The target is the lysozyme inhibitor LprI N-terminal domain-containing protein from *Methylobrevis pamukkalensis*.

Target sequence: MRRMILIAAALLAGPATAGELPRFDPKSHCTRLASLSGGYSEGLFGICFRSEQSDYDELKARWSGIAESIATHCQRVATMGGGGSYGLLKICIDSEIRERETNSGAEFKF

Starting binder, a nanobody: QVQLVESGGGLVQAGGSLRLSCAASGSISLMTYMGWYRQAPGKQRELVAAIFHGGPKYYADSVKGRFTLSRDNAKNTVYLQMNSLKPEDTAVYYCNVGAFGAYWGQGTQVTVSS

Here is the predicted structure of the unmutated complex.
């Protein structure tokens, strides 16, 4: 019997399979952002939370088509600061896809 | 490593304008959020305005209609245009960038005299 450890912290979450987008905690992420500098902002939380939802939906729709190496790399990037952010995950993935396309055409010139 | 440099502060009379800049340098290429905060003497730092990577902007009620955020992605720079300045806008203004965590600039002084 394989024990699946469900961990609240994204740093302890197991890697996502090719068919599953990792589960972060966007409420915790946006609460931290909204609480920067000693005051809680409902407006900042709301914009952050809706932005996270939009990024999650986009990633979910295309997740199975993302190369495993890019998905693995960007999951590490998106969780380096703690609980994870779908916004950071999406930006990382888009950047890595663009760089891979650039690199596939690159030639070293002696 | 990310370094943020704020500029554009100074002394201005009430009703005047200033434009703050926050330029990000170093290895950061992934910004989910850019915010301007301010701290007046004896007060807590407060959020002034913020922009998210997808374009949404937030303004504190006290500055709405007077301050405008804009972004130049090619220069990795965010601007805060401050119009119709009031003495209550006097503070040190800090930029803050969200990537893996929060990165803060050193601050730029804005002083609005009556």
């Amino acid at each position: 019997m394989r024990r699946m450890i469900l961990i609240a912290a994204a740093l302890l979450a197991g890697p996502a399979t090719a068919g599953e987008l990792p589960r972060f905690d966007p409420k915790s992420h946006c609460t931290r952002l909204a609480s920067l500098s000693g005051g809680y902002s409902e407006g900042l939380f709301g914009i952050c939370f809706r932005s996270e939802q939009s990024d999650y939906d986009e990633l979910k729709a295309r997740w199975s088509g993302i190369a495993e190496s890019i998905a693995t790399h960007c999951q590490r990037v998106a969780t380096m600061g703690g609980g994870g952010s779908y916004g950071l995950l999406k930006i990382c993935i888009d950047s890595e896809i663009r760089e891979r396309e650039t690199n596939s055409g690159a030639e070293f010139k002696f | 490593q990310v370094q943020l440099v704020e500029s554009g502060g100074g002394l201005v009379q009430a009703g005047g304008s200033l434009r703050l800049s926050c330029a990000a340098s170093g290895s950061i290429s992934l910004m989910t959020y850019m915010g301007w905060y301010r701290q007046a003497p004896g007060k807590q730092r407060e959020l002034v305005a913020a922009i998210f990577h997808g374009g949404p902007k937030y303004y504190a009620d006290s500055v709405k209609g007077r301050f405008t955020l804009s972004r130049d992605n090619a220069k990795n720079t965010v601007y805060l245009q401050m119009n119709s300045l009031k003495p209550e806008d006097t503070a040190v203004y800090y930029c803050n960038v969200g990537a893996f965590g929060a990165y803060w600039g050193q601050g730029t002084q804005v002083t609005v005299s009556s």

Everything reported here, structures and outcomes alike, was computed: a structure prediction model's view of the interface, not a laboratory assay, decided how each mutant was judged.

## F100V in CDR3

The starting design served as the first current lead. The first mutant replaced F100, in the binder's third loop, with valine; positions are counted sequentially along each chain, not by an antibody numbering scheme. F100 lay against the target's V77 and M80.

In the F100V variant, recognition of the target was predicted to be about equal to that of the current lead, which therefore stayed as it was. V100 kept the contact with M80 but lost the one with V77. A smaller hydrophobic side chain probably still suited this greasy patch well enough, even with less surface to offer.

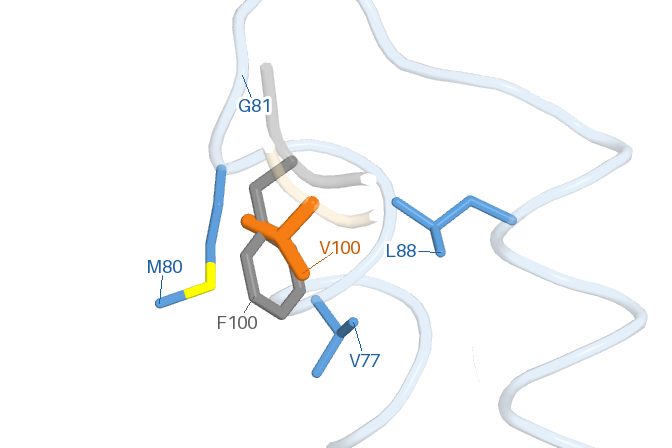
Close-up of F100V, with the old side chain in gray, the new one in orange and the target's V77, M80, G81 and L88 in blue. Each close-up shows one of several predicted models, with close polar atoms joined by dashes; a bond that most other predictions lack is treated as absent in the text.

## A50F in CDR2

The next substitution put phenylalanine in place of A50, at the start of the binder's second loop. The alanine's small side chain made only slight contact with the target's L44.

With A50F, the binder was expected to bind the target less avidly than the current lead, and the substitution was dropped. The model could not place F50 with confidence, so no new contact can be described. The likeliest reason is size: a bulky ring may not fit where a single methyl group had been.

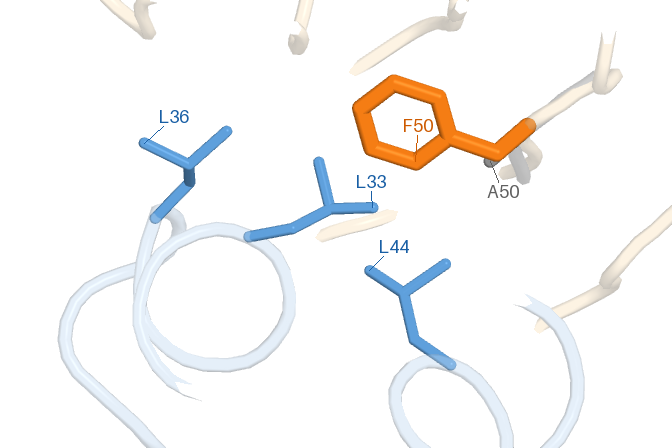
Close-up of A50F, with the target's L33, L36 and L44.

## Y33E in CDR1

Here Y33, in the binder's first loop, became glutamate. The tyrosine rested against two target leucines, L33 and L44.

Carrying Y33E, the binder was predicted to form an interaction with the target that roughly matched that of the current lead, so the lead kept its tyrosine. E33 still touched the target's L33 but no longer reached L44. Elsewhere, the binder's F100 gained G81 and lost V77, while its L30 lost C92. A charged side chain is not an obvious partner for leucines, and the contacts do not show clearly what made up for the loss.

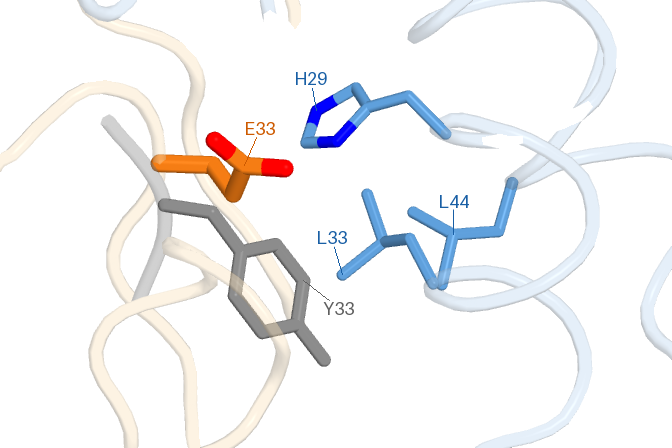
Close-up of Y33E, with the target's H29, L33 and L44.

## P56H in CDR2

This mutant exchanged P56, in the binder's second loop, for histidine. The proline made a slight contact with the target's I47.

For the P56H variant, binding to the target was predicted to improve, and H56 was carried forward in a new current lead. The histidine lightly touched R50, S51 and S54 on the target, while the binder's L30 lost its contact with I91. A polar side chain probably suits this polar stretch better than proline does, although such light contacts make the explanation tentative.

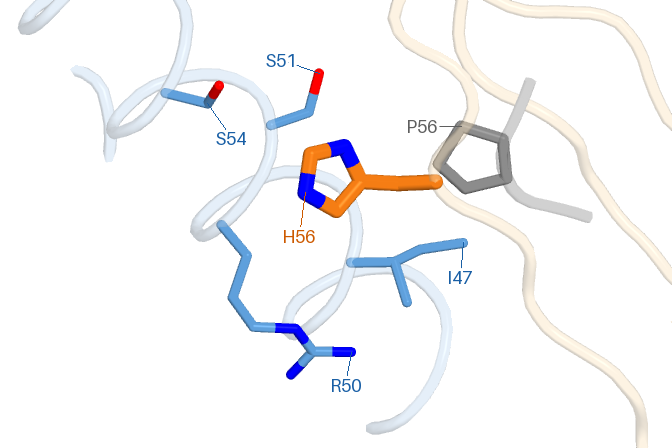
Close-up of P56H, with the target's I47, R50, S51 and S54.

## Y33L in CDR1

With H56 in place, position 33 was revisited, this time with leucine. In the current lead, Y33 lay against the target's L33.

In the Y33L variant, recognition of the target was predicted to be far poorer than in the current lead, which kept its tyrosine. The new side chain had no confidently modelled position. Leucine is hydrophobic, like its would-be neighbors, but lacks tyrosine's aromatic ring and hydroxyl group. That may have cost something, yet glutamate lacks them too and had held level in the earlier background, so the size of this drop remains unexplained.

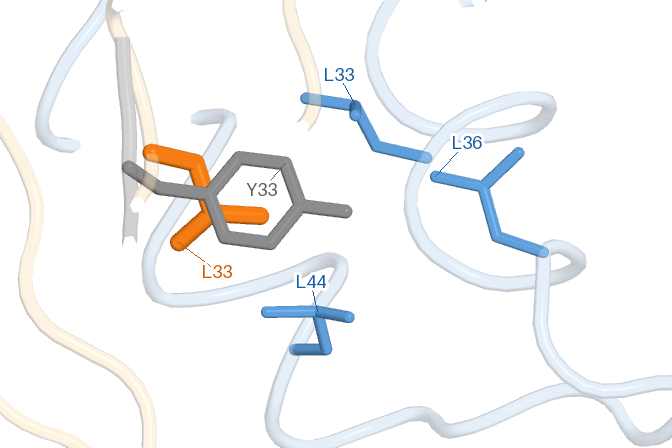
Close-up of Y33L, with the target's L33, L36 and L44.

## K57L in CDR2

The substitution here was leucine for K57, next to H56 in the second loop. The lysine had only a slight contact with the target's I47.

With K57L, the binder was expected to bind the target about as before, and the current lead was left unchanged. L57 made the same slight contact with I47. A more hydrophobic side chain might seem a better match for isoleucine, but at the edge of the contact surface the exchange probably had little to act on.

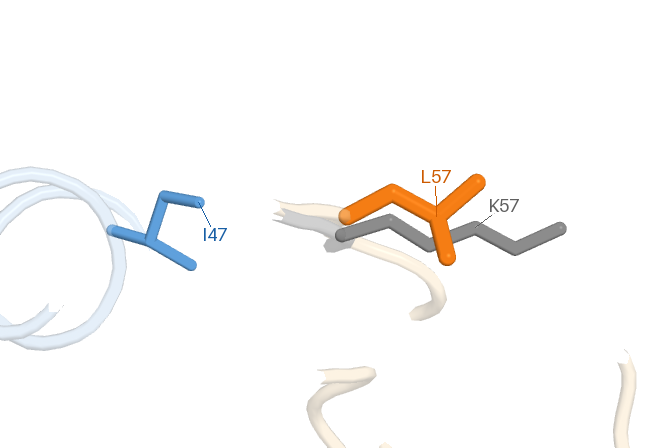
Close-up of K57L, with the target's I47.

## F52S in CDR2

Next, F52 in the second loop was replaced by serine. The phenylalanine had a wide set of target contacts: L33, L44, I47, C48 and S51.

Carrying F52S, the binder was predicted to form a weaker interaction with the target than the current lead did, so F52 was retained. S52 made a hydrogen bond to the target's S51 but gave up the broad hydrophobic contact. Other binder residues gained some ground: Y33 reached L44, H56 reached R50 and W104 reached S37. One hydrogen bond from a small side chain probably could not replace a large aromatic ring among hydrophobic neighbors.

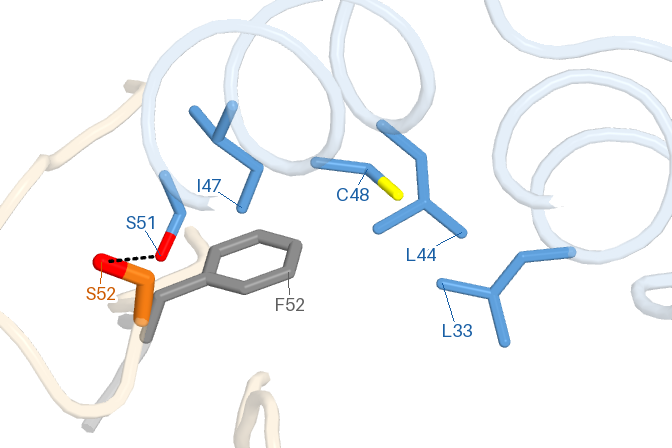
Close-up of F52S, with the target's L33, L44, I47, C48 and S51.

## H53Y in CDR2

This mutant carried tyrosine in place of H53, also in the second loop. The histidine did two things at once: it formed a hydrogen bond with the target's D55 and lay against I91.

For the H53Y variant, binding to the target was predicted to deteriorate, and the histidine stayed. Y53 kept the contact with I91 but not the hydrogen bond to D55. The binder's Y33 gained L44 and its A99 gained L88, while F100 lost V77. Losing a polar partner for the acidic D55 is the likeliest cost.

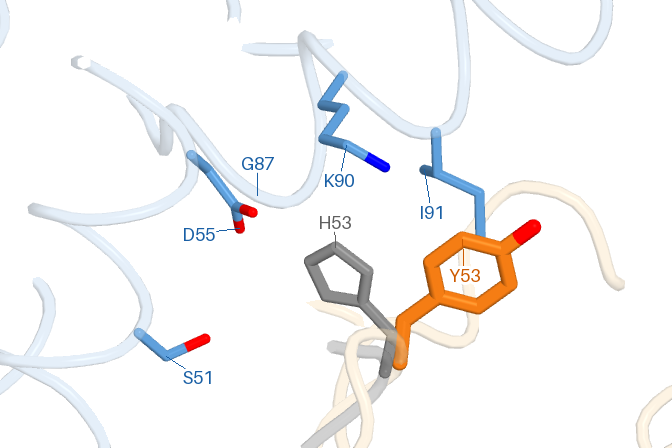
Close-up of H53Y, with the target's S51, D55, G87, K90 and I91.

## Y33W in CDR1

Tryptophan now took the place of Y33, whose contact in the current lead was with the target's L33.

In the Y33W variant, recognition of the target was predicted to be poorer than in the current lead, which again kept Y33. The model gave no confident position for the tryptophan. Since W33 retains an aromatic character, aromaticity alone does not seem to be enough here; the larger ring system may simply be too big for the space.

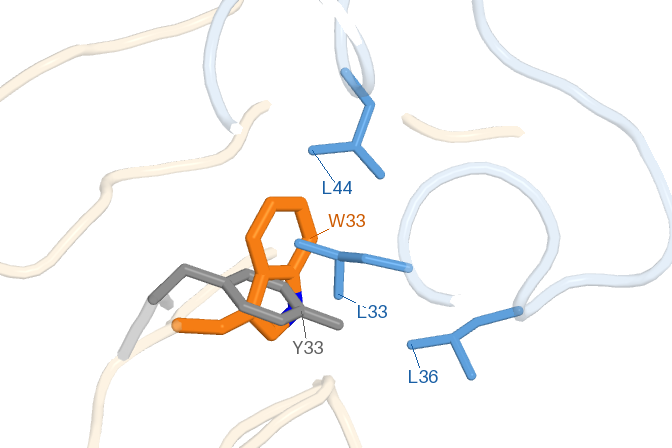
Close-up of Y33W, with the target's L33, L36 and L44.

## G54N in CDR2

Here G54, beside H53 in the second loop, became asparagine. Glycine has no side chain to offer, and it had no lasting contact with the target.

With G54N, the binder was expected to bind the target more avidly, and N54 joined H56 in the new current lead. The asparagine formed hydrogen bonds with the backbone of the target's S51 and with the side chains of S51 and D55. The binder's H53 also gained G87 and its A99 gained L88, whereas F100 lost both V77 and M80. A polar side chain facing polar and acidic target residues is the probable source of the gain.

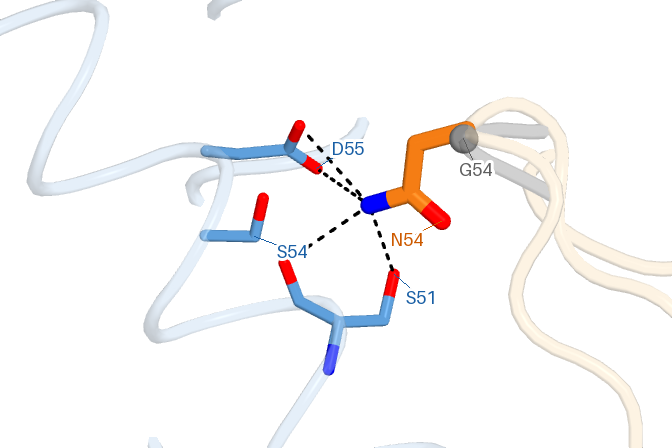
Close-up of G54N, with the target's S51, S54 and D55.

## Y33E in the updated lead

Glutamate was tried again at position 33, now alongside H56 and N54. Y33 was in contact with the target's L33.

Carrying Y33E, the binder was predicted to form a weaker interaction with the target than the current lead did, so the tyrosine remained. E33 still touched L33, but N54 lost its hydrogen bond to the backbone of S51, H53 lost G87 and A99 lost L88. New contacts appeared from the binder's S29 to C92, and from Y37 and W104 to L36. A charge beside leucine is a plausible burden, but the same substitution had held level earlier, so its effect seems to depend on the rest of the binder.

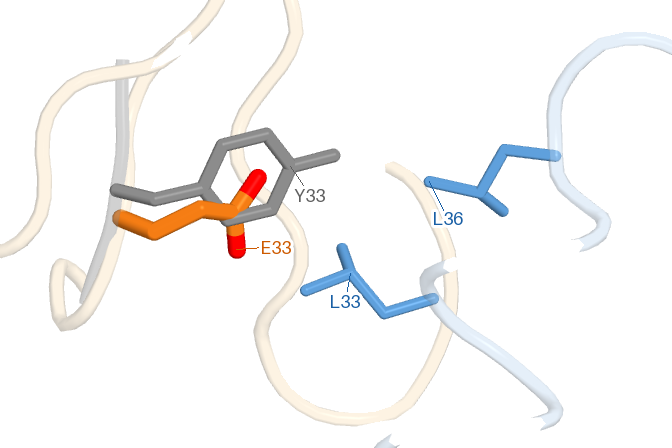
Close-up of Y33E in the updated lead, with the target's L33 and L36.

## Y58R in CDR2

The substitution here was arginine for Y58, at the end of the second loop. The tyrosine lay against the target's G43 and I47.

For the Y58R variant, binding to the target was predicted to deteriorate, and Y58 was kept. R58 touched the same two residues, but H53 lost G87 and H56 lost I47. A charged, non-aromatic side chain is probably a poorer partner for isoleucine than tyrosine, even when both can reach it.

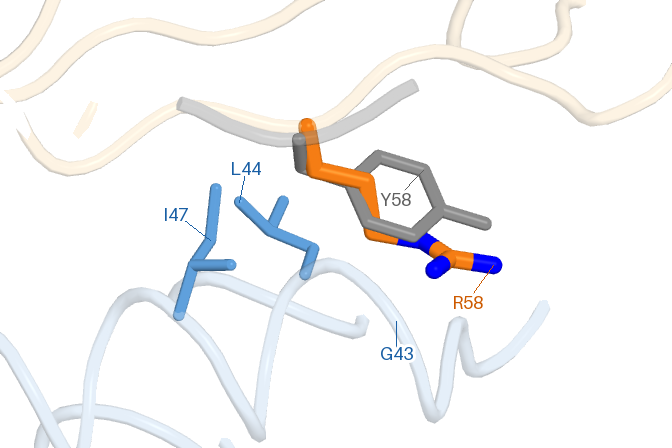
Close-up of Y58R, with the target's G43, L44 and I47.

## A102E in CDR3

This mutant placed glutamate at position 102, near the end of the third loop. The alanine it replaced made contact with the target's L36.

In the A102E variant, recognition of the target was predicted to be far better than in the current lead, and E102 was carried forward with H56 and N54. Yet E102 had no lasting contact with the target, and two contacts elsewhere disappeared: T32 with L88, and H53 with G87. The contacts therefore do not explain this large predicted gain.

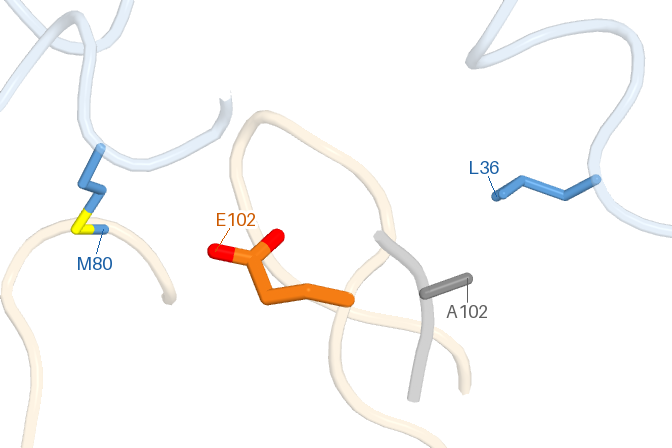
Close-up of A102E, with the target's L36 and M80.

## A99G in CDR3

Glycine was then substituted for A99, in the third loop. The alanine's methyl group lay against the target's L88.

With A99G, the binder was expected to bind the target far less avidly, and A99 was retained. G99 had only a slight contact with L88. In the first loop, I28 lost I91, S29 lost L88 and Y33 lost L44, while L30 gained C92 and T32 gained L88; H53 in the second loop gained G87. Removing the methyl group took away a small hydrophobic contact, and glycine's extra flexibility may have added to the cost.

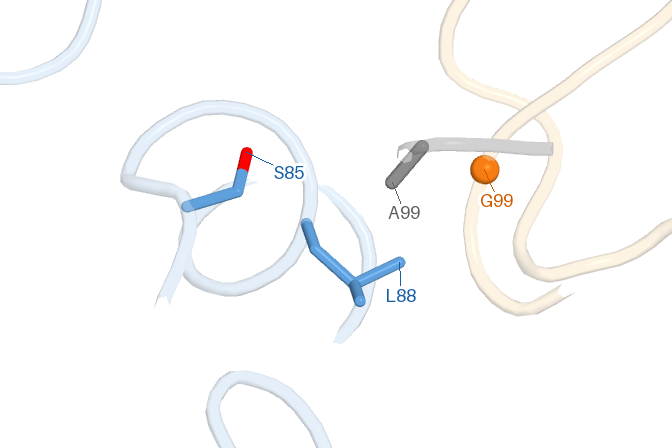
Close-up of A99G, with the target's S85 and L88.

## H53F in CDR2

Position 53 was revisited with phenylalanine. H53 still formed its hydrogen bond with the target's D55 and lay against I91.

Carrying H53F, the binder was predicted to form a weaker interaction with the target than the current lead did, which kept its histidine. F53 stayed against I91 but had no hydrogen bond to D55, and S29 lost its contact with L88. As with tyrosine at this position, keeping the hydrophobic contact probably did not make up for the lost polar one.

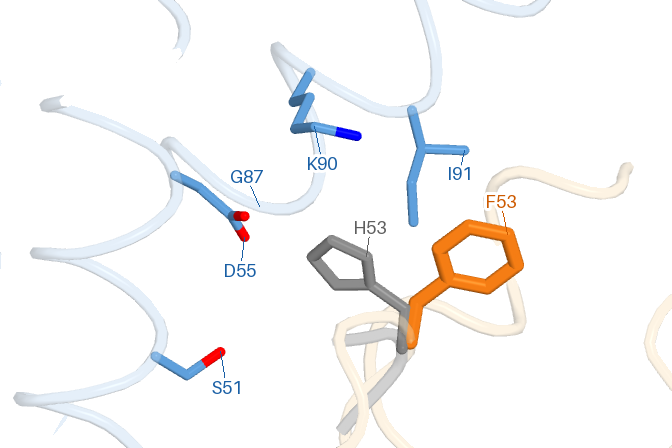
Close-up of H53F, with the target's S51, D55, G87, K90 and I91.

## N54R in CDR2

Arginine now replaced N54, which held hydrogen bonds with the backbone of S51 and with the side chains of S51 and D55 on the target.

For the N54R variant, binding to the target was predicted to persist about unchanged, so the current lead kept its asparagine. R54 exchanged the hydrogen bonds for salt bridges with D55 and E58, and also touched S54. It came close to the target's K90, another positive charge. The attraction to the acids may have been offset by that repulsion and by the lost hydrogen bonds.

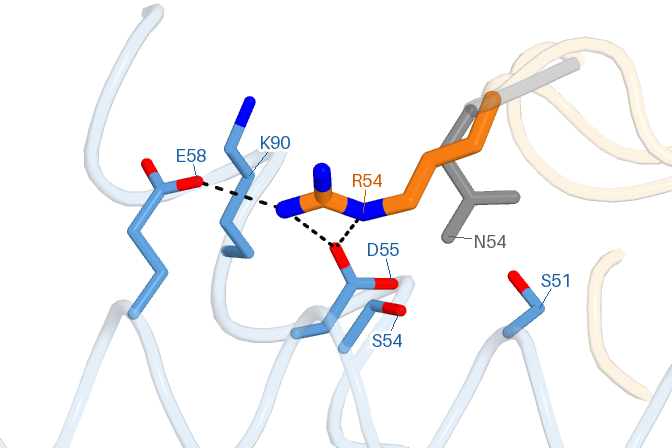
Close-up of N54R, with the target's S51, S54, D55, E58 and K90.

## Y33M in CDR1

The last mutant had methionine in place of Y33, which in the current lead touched both L33 and L44 of the target.

In the Y33M variant, recognition of the target was predicted to be poorer than in the current lead, and Y33 stayed. M33 made only a slight contact with L33 and none with L44. The binder's I28 lost I91 and S29 lost L88, while L30 gained C92. Methionine is hydrophobic but not aromatic, and probably covered the leucines less well.

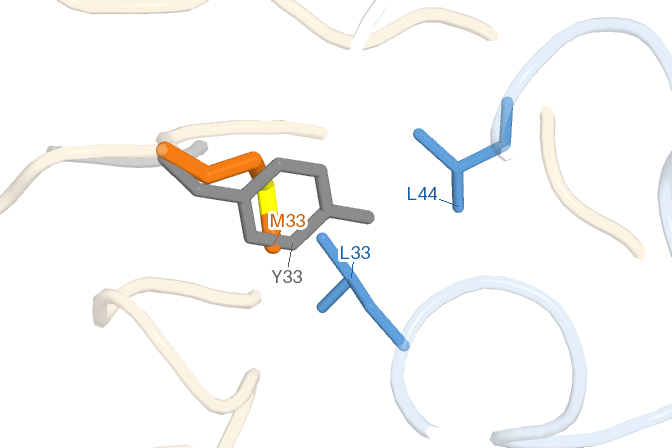
Close-up of Y33M, with the target's L33 and L44.

## The final design

The overall best was the starting design with P56H/G54N/A102E, predicted to bind far better than the start.

Final binder sequence: QVQLVESGGGLVQAGGSLRLSCAASGSISLMTYMGWYRQAPGKQRELVAAIFHNGHKYYADSVKGRFTLSRDNAKNTVYLQMNSLKPEDTAVYYCNVGAFGEYWGQGTQVTVSS

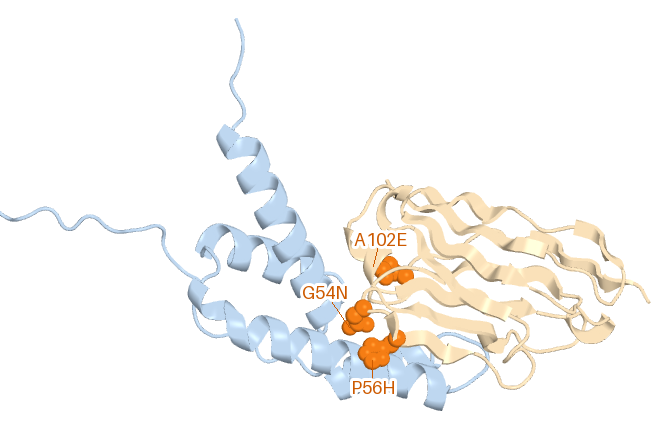
The whole final complex, with the target in pale blue, the binder in pale orange and the side chains that differ from the start as orange spheres.

## What this target wants from a binder

The predictions favor a second loop that combines hydrophobic and polar contacts. F52 should stay large and aromatic to cover L33, L44, I47 and C48; serine was the only alternative tried, and it fell short. H53 should keep both its hydrogen bond to D55 and its contact with I91, since tyrosine and phenylalanine each preserved only the second. Position 54 rewards a polar side chain facing S51 and D55, with asparagine and arginine about level. Histidine was favored over proline at 56, for less certain reasons, and tyrosine over arginine at 58, against G43 and I47.

In the first loop, Y33 is best left alone beside L33 and L44: leucine, tryptophan and methionine all fared worse, and glutamate held level only in the starting background. In the third loop, A99 should keep its methyl group against L88, while F100 tolerated valine when that was tried in the starting design. Glutamate at 102 brought a large predicted gain that no contact explains, so it is worth keeping but not worth turning into a rule.

The main things to avoid are bulk at position 50, the loss of the polar partner for D55, and the exchange of broad aromatic contacts for small or charged side chains. Position 57 appears to matter little.